Redesigning a Helical Minibinder Against a Bacterial DNA Repair Protein, Round by Round

The surface covered by this binder is a mixed one. It combines a run of polar and aromatic side chains, a glycine-containing loop whose backbone is open to hydrogen bonds, a small greasy patch around a methionine, and two basic residues, an arginine and a lysine. It belongs to the bacterial methylated-DNA--protein-cysteine methyltransferase, an enzyme that repairs alkylated DNA by moving the alkyl group onto one of its own cysteines. The binder is a helical minibinder of 91 residues. Every structure and every outcome described here was computed by prediction; nothing was measured at the bench.

Target sequence: MESKAVYDSEIGKIEITCDEDGVTCIAIVQELSNNYEKTALADEAYEQISEYLNGRRRRFDFKYKLIGTQFQRKVWEELTKIPYGETRSYKEIAEAIGSPGAARAVGMANNKNPIMIAVPCHRVIGADGKLVGYAAGLAVKSHLLKLEADNK
Starting binder sequence: NEEEEENLDPGEVDILAFLEQLQENPSDPDDFEELLRDIMRDNPGKRKRYTRVVKRRVRRIMRQNLTPEQRRAMERARELAEELAEELDNQ

Computed backbone of the complex, before any changes:
Amino acid sequence: MESKAVYDSEIGKIEITCDEDGVTCIAIVQELSNNYEKTALADEAYEQISEYLNGRRRRFDFKYKLIGTQFQRKVWEELTKIPYGETRSYKEIAEAIGSPGAARAVGMANNKNPIMIAVPCHRVIGADGKLVGYAAGLAVKSHLLKLEADNK
Amino acid sequence: NEEEEENLDPGEVDILAFLEQLQENPSDPDDFEELLRDIMRDNPGKRKRYTRVVKRRVRRIMRQNLTPEQRRAMERARELAEELAEELDNQ
């Protein structure tokens, strides 16, 4: 039912996990697992990620599912509203989801984002402009922010 | 009828949001420890206050019909609040 595929990219090895209904995870991996199987859905999702990394795509329309707590899903859904080339603070996201004051909880939910890039957790930064936490590492976050700034 | 949240500071709001998440997914308590440690480290004058917030909310949650995993996570969260406040006050 669940399948995983891995793709080489300029930001590392990207693993895409799919179930029958959609993409459930896109992450950078350091160690490869076994039993990779590329599917039409995973290939479609990676094609869009590759186009984004080359500066040719701003929006994603492959099918995906956000699996997490209600609070996490509220955060991740709000992230998808951040336009390409823009950023928000953790405090702004907390306010937008109706939980003003929950900036740290937002930051932790941001770091648990299951679908990197398409759910743009890299667009959330500290109020002072600092890059604070990112599941794939701060170098990747800086790269994605620069990519978007250069192509805005 | 425990509506103590109306005048909460940001640290308290964070704590309550995360206790709700922990109840929903009790298998991952390490994120609560990290969050609470960070909040208490940044706010040494409020550690007893934050401990009380955790204990009050856990008491409220424990009145619900919890699974064994949820109960263990809530009991651990209460214990953790006391342990962290004491640990950090001794540094």

In the starting design, the binder's second and third helices made nearly all the contacts. On helix 2, Pro10 and Val13 lay against the target's Gly101, and Val13 also touched Ala102. The side chain of Asp14 hydrogen-bonded to the backbone of Ala103, Arg104 and Ala105. Ala17 sat on Phe71, Phe18 on Met108, and Gln21 on Thr69 and Phe71, with a hydrogen bond to Thr69. Glu24 touched Thr69 and hydrogen-bonded to the backbone of Gln70. In the loop that follows, Asp28 formed a salt bridge with Lys112. On helix 3, Asp31 did the same and also touched Met108, as did Glu34. Leu35 covered Arg104, Ala105 and Met108, Ile39 rested on Arg104, and Asp38 and Asp42 paired with that arginine's charge. In each round below, substitutions were made in the best design so far, the parent sequence.

The first round made two substitutions, Asp14→Asn/Asp38→Ser. Under them, the interface with the target was predicted to become much weaker, and the parent sequence stayed as it was. Asp14 had held the backbone of the Ala103 to Ala105 stretch from helix 2, while Asp38 had faced Arg104 from helix 3. The model could not settle on a placement for the altered binder, so no new contacts can be read. Serine carries no charge to pair with Arg104, which may have contributed, but the two changes cannot be separated.

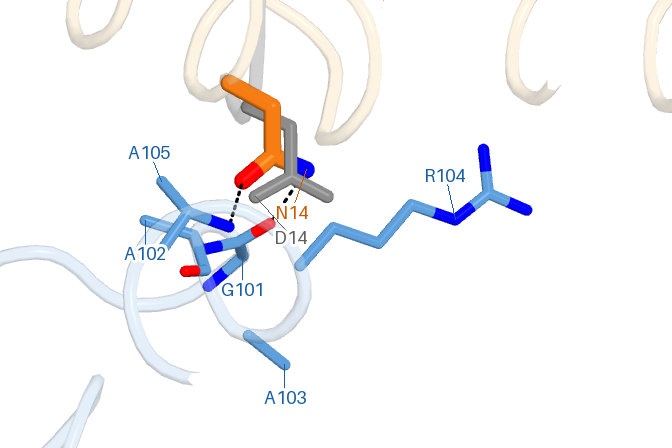
Close-up of Asp14→Asn, with the old side chain in gray, the new one in orange and the target's Gly101, Ala102, Ala103, Arg104 and Ala105 in blue. Only one of the repeated predictions is pictured each time, with dashes for its possible hydrogen bonds; the text counts only contacts that most of the models share.

The second round paired Phe18→Met/Asp38→Ser. Computed for this pair: much weaker binding to the target, so the parent was kept. Phe18, on helix 2, had rested on the target's Met108, and Asp38 had its salt bridge to Arg104. Again no reliable placement emerged. Methionine is as greasy as the ring it replaced, so the lost charge at position 38 is the likelier suspect, though only an inference.

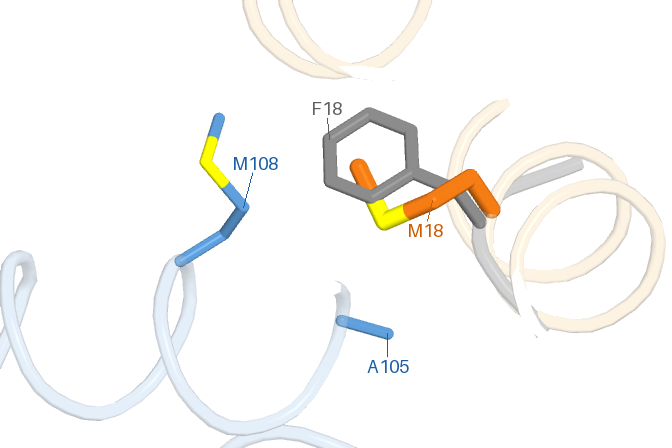
Close-up of Phe18→Met beside the target's Ala105 and Met108.

Let's talk about Asp14→Asn/Gln21→His. Together they were predicted to hurt binding to the target badly, and neither was carried forward. Gln21 sits one face further along helix 2, where it had combined a hydrogen bond to Thr69 with packing on Thr69 and Phe71. The variant's pose was too uncertain to show what replaced those contacts. Histidine's ring differs in shape from glutamine's flexible chain and may not have fitted the same spot.

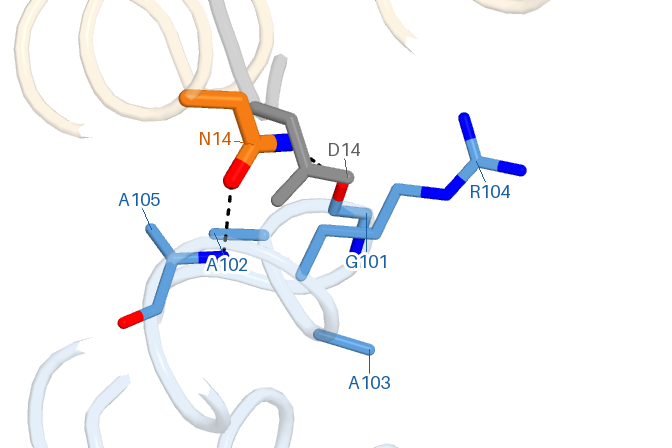
Close-up of Asp14→Asn, with the target's Gly101, Ala102, Ala103, Arg104 and Ala105.

The fourth round changed four positions at once: Pro10→Leu/Gln21→Glu/Leu35→Val/Ile39→Met. Following these, predicted binding to the target was greatly reduced, and the parent stood. The four had touched Gly101, Thr69 with Phe71, the Arg104 to Met108 patch, and Arg104 respectively. No dependable pose was found for the new side chains. Valine is smaller than leucine and probably covers less of the patch, but any of the four could be responsible.

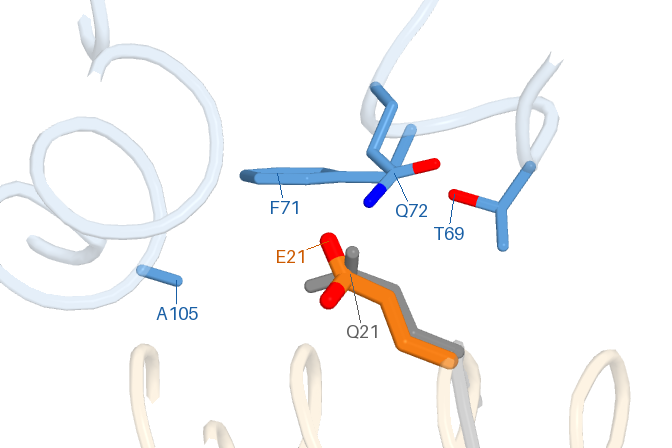
Close-up of Gln21→Glu, laid onto the earlier design's pose, near the target's Thr69, Phe71, Gln72 and Ala105.

Next came Gly11→Asp/Asp14→Asn. Following this pair, the binder was expected to bind the target less tightly, by a plain margin, and the parent was retained. Here the pose was clear. Gly11, on helix 2, had no steady contact before; Asp11 packed on Arg104 and formed a salt bridge with it. Asn14 still touched Ala102 and Arg104, and its side chain now hydrogen-bonded to the backbone of Gly101, Arg104 and Ala105. Meanwhile Asp38 lost its own salt bridge to Arg104. One acid may simply have taken another's place at the same arginine, leaving little net gain.

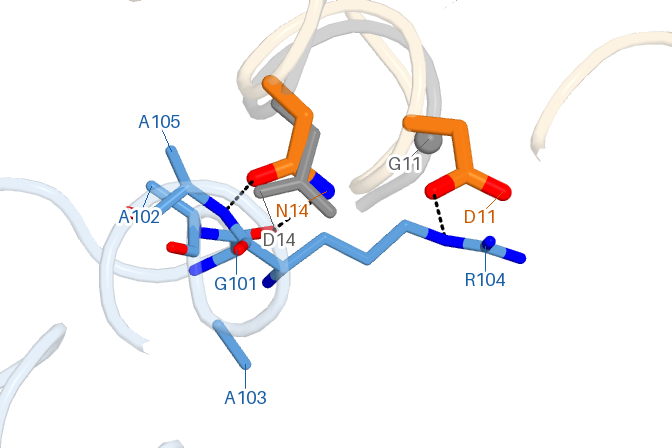
Close-up of Gly11→Asp and Asp14→Asn, with the target's Gly101, Ala102, Ala103, Arg104 and Ala105.

The sixth round combined Asp14→Asn/Gln21→Leu/Glu24→Gln/Asp31→Tyr. Under these four, the interface with the target was predicted to become much weaker, so none was kept. Three sat on helix 2; Asp31, on helix 3, had paired with Lys112 while touching Met108. The model offered no trustworthy arrangement for the new residues. Leucine's side chain cannot hydrogen-bond to Thr69 as Gln21 had, a plausible part of the loss among four candidates.

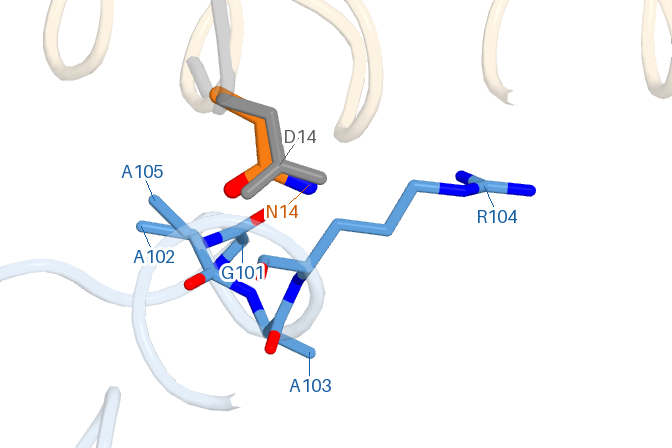
Close-up of Asp14→Asn, laid onto the earlier design's pose, near the target's Gly101, Ala102, Ala103, Arg104 and Ala105.

The seventh set was Val13→Thr/Asp14→Glu/Asp31→Trp/Asp38→Leu. Computed for it: much weaker binding to the target, and the parent sequence was unchanged. Val13 had lain on Gly101 and Ala102, next to the backbone bonds of Asp14. On helix 3, Asp31 and Asp38 had faced Lys112 and Arg104. The resulting pose was unresolved. Tryptophan and leucine removed two negative charges from opposite two basic residues, which probably did not help.

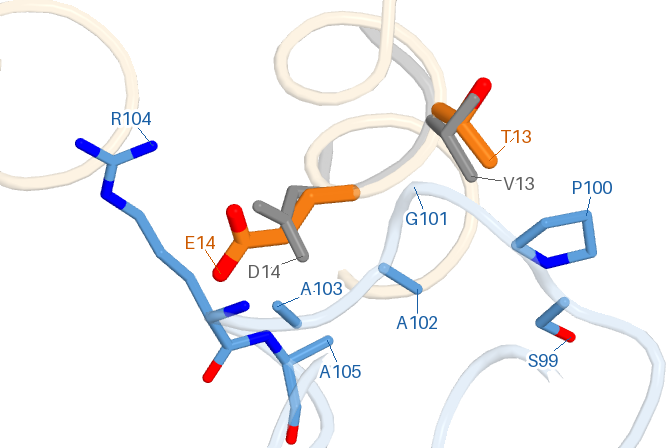
Close-up of Val13→Thr and Asp14→Glu, laid onto the earlier design's pose, near the target's Ser99, Gly101, Ala102, Arg104 and Ala105.

Consider now Pro10→His/Gln21→Phe/Glu24→Ile/Asp38→Glu. The set was predicted to hurt binding to the target severely, and it was dropped. Glu24, near the end of helix 2, had touched Thr69 and used its side chain to hydrogen-bond to the backbone of Gln70. How the new residues would sit remained unclear. Isoleucine has no polar group with which to replace that bond, one likely cost among several changes.

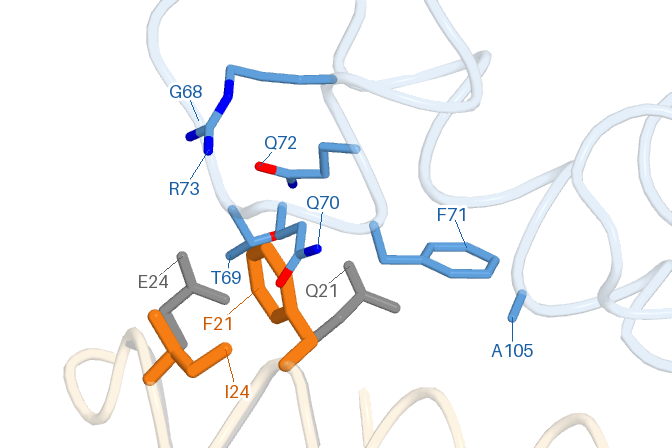
Close-up of Gln21→Phe and Glu24→Ile, laid onto the earlier design's pose, near the target's Thr69, Gln70, Phe71 and Arg73.

The ninth round tested Asp14→Asn/Asp30→Gln. Following the pair, predicted binding to the target was greatly reduced, and the parent remained. Asn14 hydrogen-bonded to the backbone of Gly101, Arg104 and Ala105 and still touched Ala102 and Arg104. Position 30, on helix 3, had no steady contact with the target before or after. Asp38 lost its salt bridge with Arg104. That loss may matter, but the contacts do not account for so large a drop.

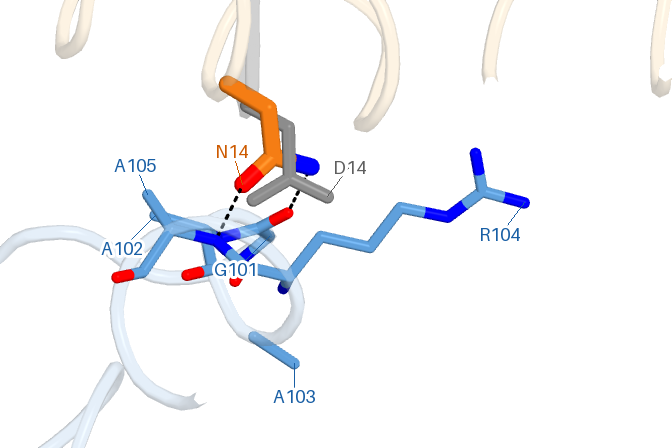
Close-up of Asp14→Asn, with the target's Gly101, Ala102, Ala103, Arg104 and Ala105.

The tenth round brought Ala17→Ile/Phe18→Gln/Gln21→Pro/Val58→Ile. With these, the binder was expected to bind the target far less tightly, and the parent was kept. Ala17, Phe18 and Gln21 had covered Phe71, Met108 and Thr69 from helix 2, whereas Val58, on helix 4, had no steady contact. No convincing pose was obtained. Proline tends to disrupt a helix when placed within one, so Gln21→Pro may have disturbed the very element carrying most of the interface.

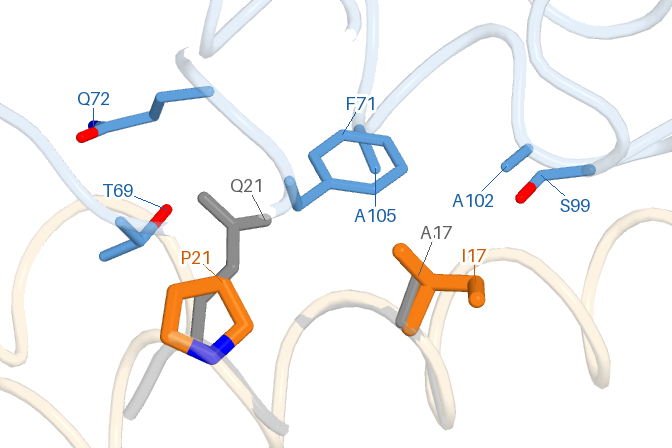
Close-up of Ala17→Ile and Gln21→Pro, laid onto the earlier design's pose, near the target's Thr69, Phe71, Gln72 and Ala105.

The eleventh round joined Asp14→Asn/Phe18→Met. Under this pair, the interface with the target was predicted to become much stronger, and both substitutions entered the parent sequence. Asn14 made the same contacts as in the ninth round. Met18 touched Ala105 as well as Met108, where Phe18 had touched only Met108. The gain came despite the loss of Pro10's contact with Gly101 and of the salt bridge from Asp38 to Arg104. Methionine's flexible, greasy chain may suit this patch better than a rigid ring. Each change had appeared before in a losing set, so the prediction speaks for the pair and not for either one alone.

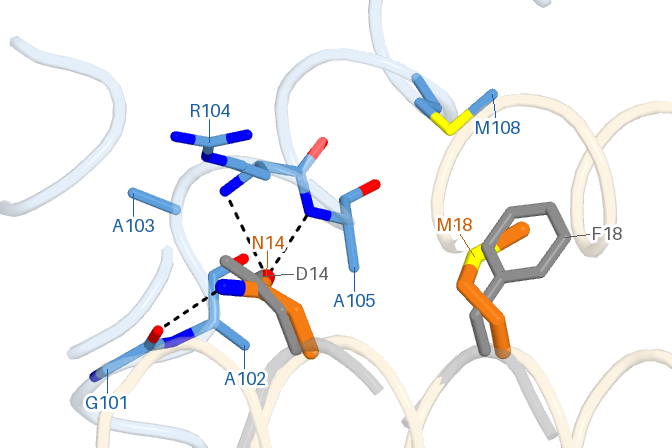
Close-up of Asp14→Asn and Phe18→Met, with the target's Gly101, Ala102, Arg104, Ala105 and Met108.

On this new parent came Asp30→Gln/Leu84→Ile. Computed for the pair: essentially unaltered binding to the target, so the parent was left alone. Position 30 lies on helix 3 and position 84 on helix 5, and neither had a steady contact with the target before or after. Changes away from the interface would be expected to matter little to it.

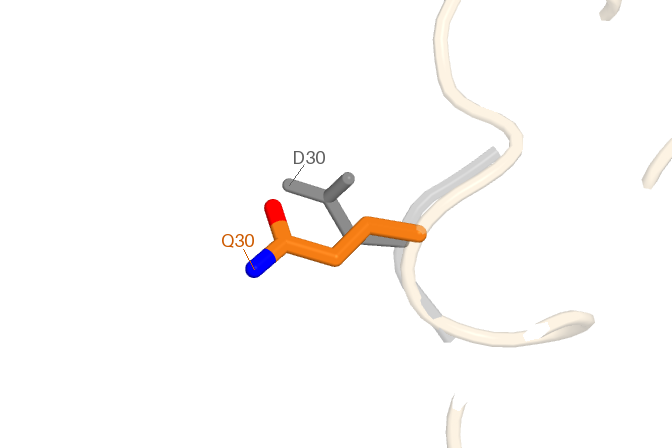
Close-up of Asp30→Gln, where no target residue is near enough to be drawn.

The next set was Asn14→Asp/Gln21→His/Asp38→Ser/Asn65→Phe. It was predicted to hurt binding to the target badly, and none of it was retained. It undid the earlier change at position 14 and replaced Gln21, still bonded to Thr69. Asp38 was by now only marginally in contact with Arg104, and Asn65, in a loop, touched nothing steadily. With the new pose unresolved, the contacts cannot show which change did the damage.

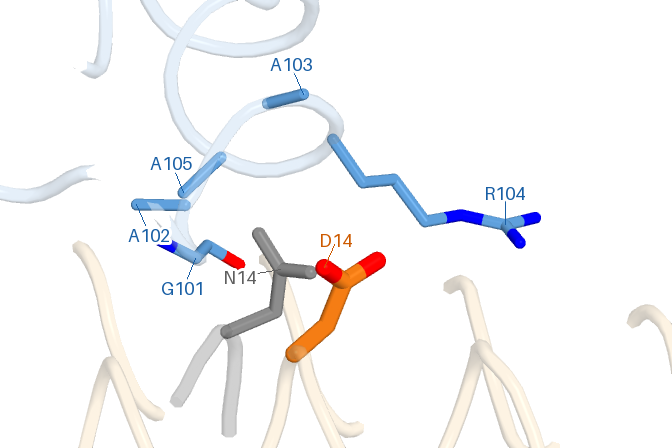
Close-up of Asn14→Asp, with the target's Gly101, Ala102, Ala103, Arg104 and Ala105.

Glu24→Asn/Asp38→Asn followed. After this pair, predicted binding to the target was greatly reduced, and the parent stood. Glu24 had been touching Thr69 and Gln70 and hydrogen-bonding to the backbone of Gln70; Asp38 had little contact left to lose. No firm pose was found. Asparagine is shorter than glutamate and may not reach the Gln70 backbone.

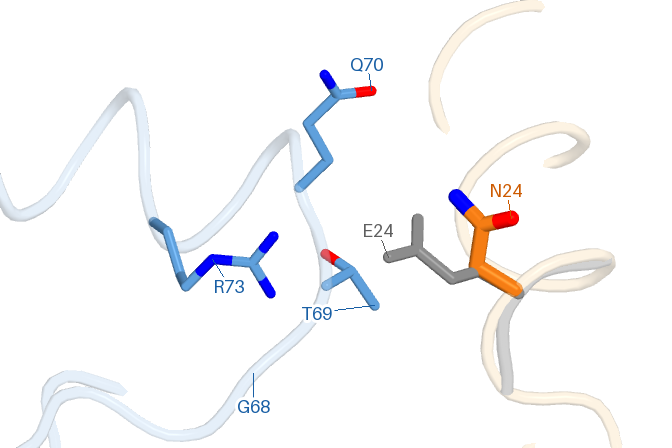
Close-up of Glu24→Asn, laid onto the earlier design's pose, near the target's Gly68, Thr69, Gln70 and Arg73.

The fifteenth round made Met18→Gln/Glu24→Ser. With both in place, the binder was expected to bind the target far less tightly, and the parent was unchanged. Met18 had covered Ala105 and Met108, and Glu24 had kept its place at Thr69 and Gln70. The model did not converge on a believable arrangement. Glutamine is more polar than methionine and probably a poorer partner for a greasy patch, though the change at 24 could weigh as much.

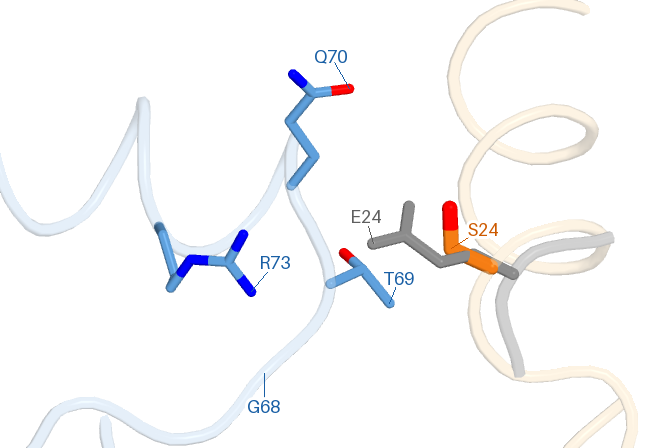
Close-up of Glu24→Ser, with the target's Gly68, Thr69, Gln70 and Arg73.

The sixteenth round changed four residues: Gly11→Asp/Val13→Glu/Ala17→Val/Asp30→Gln. Under this set, the interface with the target was predicted to become plainly stronger, and all four were carried forward. Asp11 packed on Arg104 and formed a salt bridge with it. Glu13 gave up Ala102 but touched Ser99 and Gly101, its side chain hydrogen-bonding to the backbone of Gly101. Val17 reached Ala105 as well as Phe71, and Pro10 regained Gly101. Gln30 still touched nothing. In this parent Arg104 had lost its salt bridge with Asp38, so Asp11's charge may have been a real addition, but the credit belongs to the set.

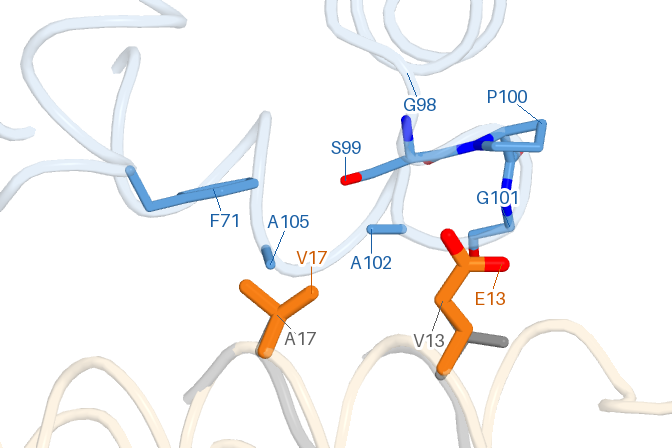
Close-up of Val13→Glu and Ala17→Val, with the target's Phe71, Ser99, Gly101, Ala102 and Ala105.

Asn14→Asp/Asp38→Thr came next. Computed for the pair: much weaker binding to the target, so neither was adopted. Asp14 kept its packing on Ala102 and Arg104 and its bonds to the backbone of Arg104 and Ala105, but lost the one to Gly101. Thr38 was as marginal at Arg104 as Asp38 had been, and Asp11 no longer packed on that arginine. The missing bond to Gly101 may be part of the cause, yet these changes look small beside the predicted drop.

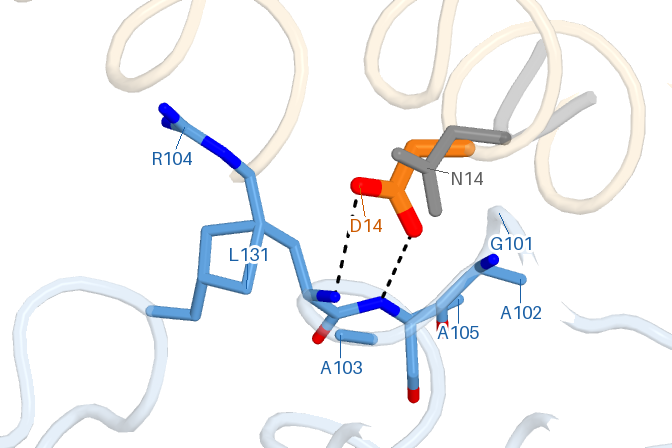
Close-up of Asn14→Asp, with the target's Gly101, Ala102, Ala103, Arg104 and Ala105.

Then came Val17→Ala/Gln21→His. Together they were predicted to hurt binding to the target badly, and the parent was kept. Ala17 held Phe71 but lost Ala105, as its smaller side chain would suggest. His21 kept a hydrogen bond to Thr69 but exchanged Phe71 for Gln72. Glu13 lost Ser99, while Asn14 gained a bond to the backbone of Ala103. The contacts do not fully explain so large a fall.

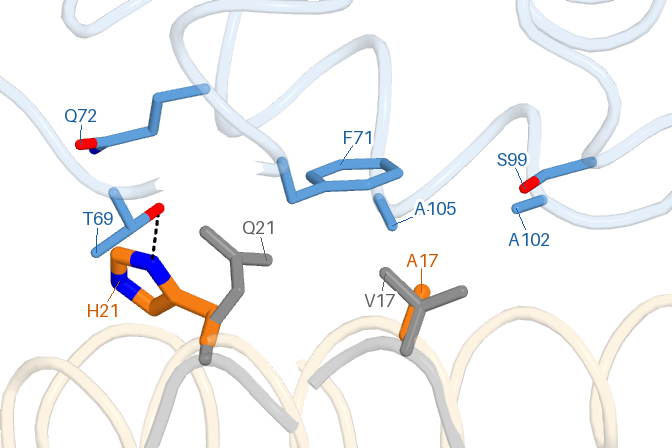
Close-up of Val17→Ala and Gln21→His, with the target's Thr69, Phe71, Gln72 and Ala105.

The best design overall was therefore the parent set in the sixteenth round, predicted to bind much more strongly than the starting design. It differs from the start by Gly11→Asp, Val13→Glu, Asp14→Asn, Ala17→Val, Phe18→Met and Asp30→Gln.

Final binder sequence: NEEEEENLDPDEENILVMLEQLQENPSDPQDFEELLRDIMRDNPGKRKRYTRVVKRRVRRIMRQNLTPEQRRAMERARELAEELAEELDNQ

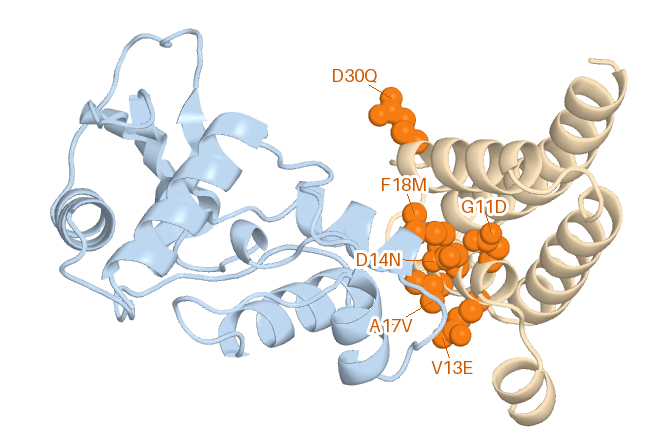
The whole final complex, with the target in pale blue, the binder in pale orange and the side chains that differ from the start as orange spheres.

What, then, does this target want from a binder? The predictions favor a helix that matches each stretch of the surface in turn. Near Gly101 and Arg104, they favor acids at positions 11 and 13 and asparagine at 14, whose side chain can bond to the exposed backbone. Asp11 was in a weaker design when Asp38 still had its salt bridge to lose, and in a stronger one once that bridge was gone. Asn14 did well only alongside Met18, and going back to aspartate coincided with large predicted losses.

Over Phe71, Ala105 and Met108, the favored side chains are greasy and of moderate size: valine at 17, methionine at 18 and leucine at 35. Glutamine at 18 appeared only in much weaker designs. At 21 and 24, the original glutamine and glutamate are best kept, since every replacement tried, whether charged, greasy, aromatic or merely shorter, came with a large predicted loss. Asp31, opposite Lys112 and Met108, is likewise best left alone, as its aromatic replacements appeared only in failing sets. So is Asp38, even though its contact with Arg104 had faded in the final design. Because these changes always came in company, each is a reason for caution and not proof about a single residue. Position 30, which touches nothing, appears free to vary.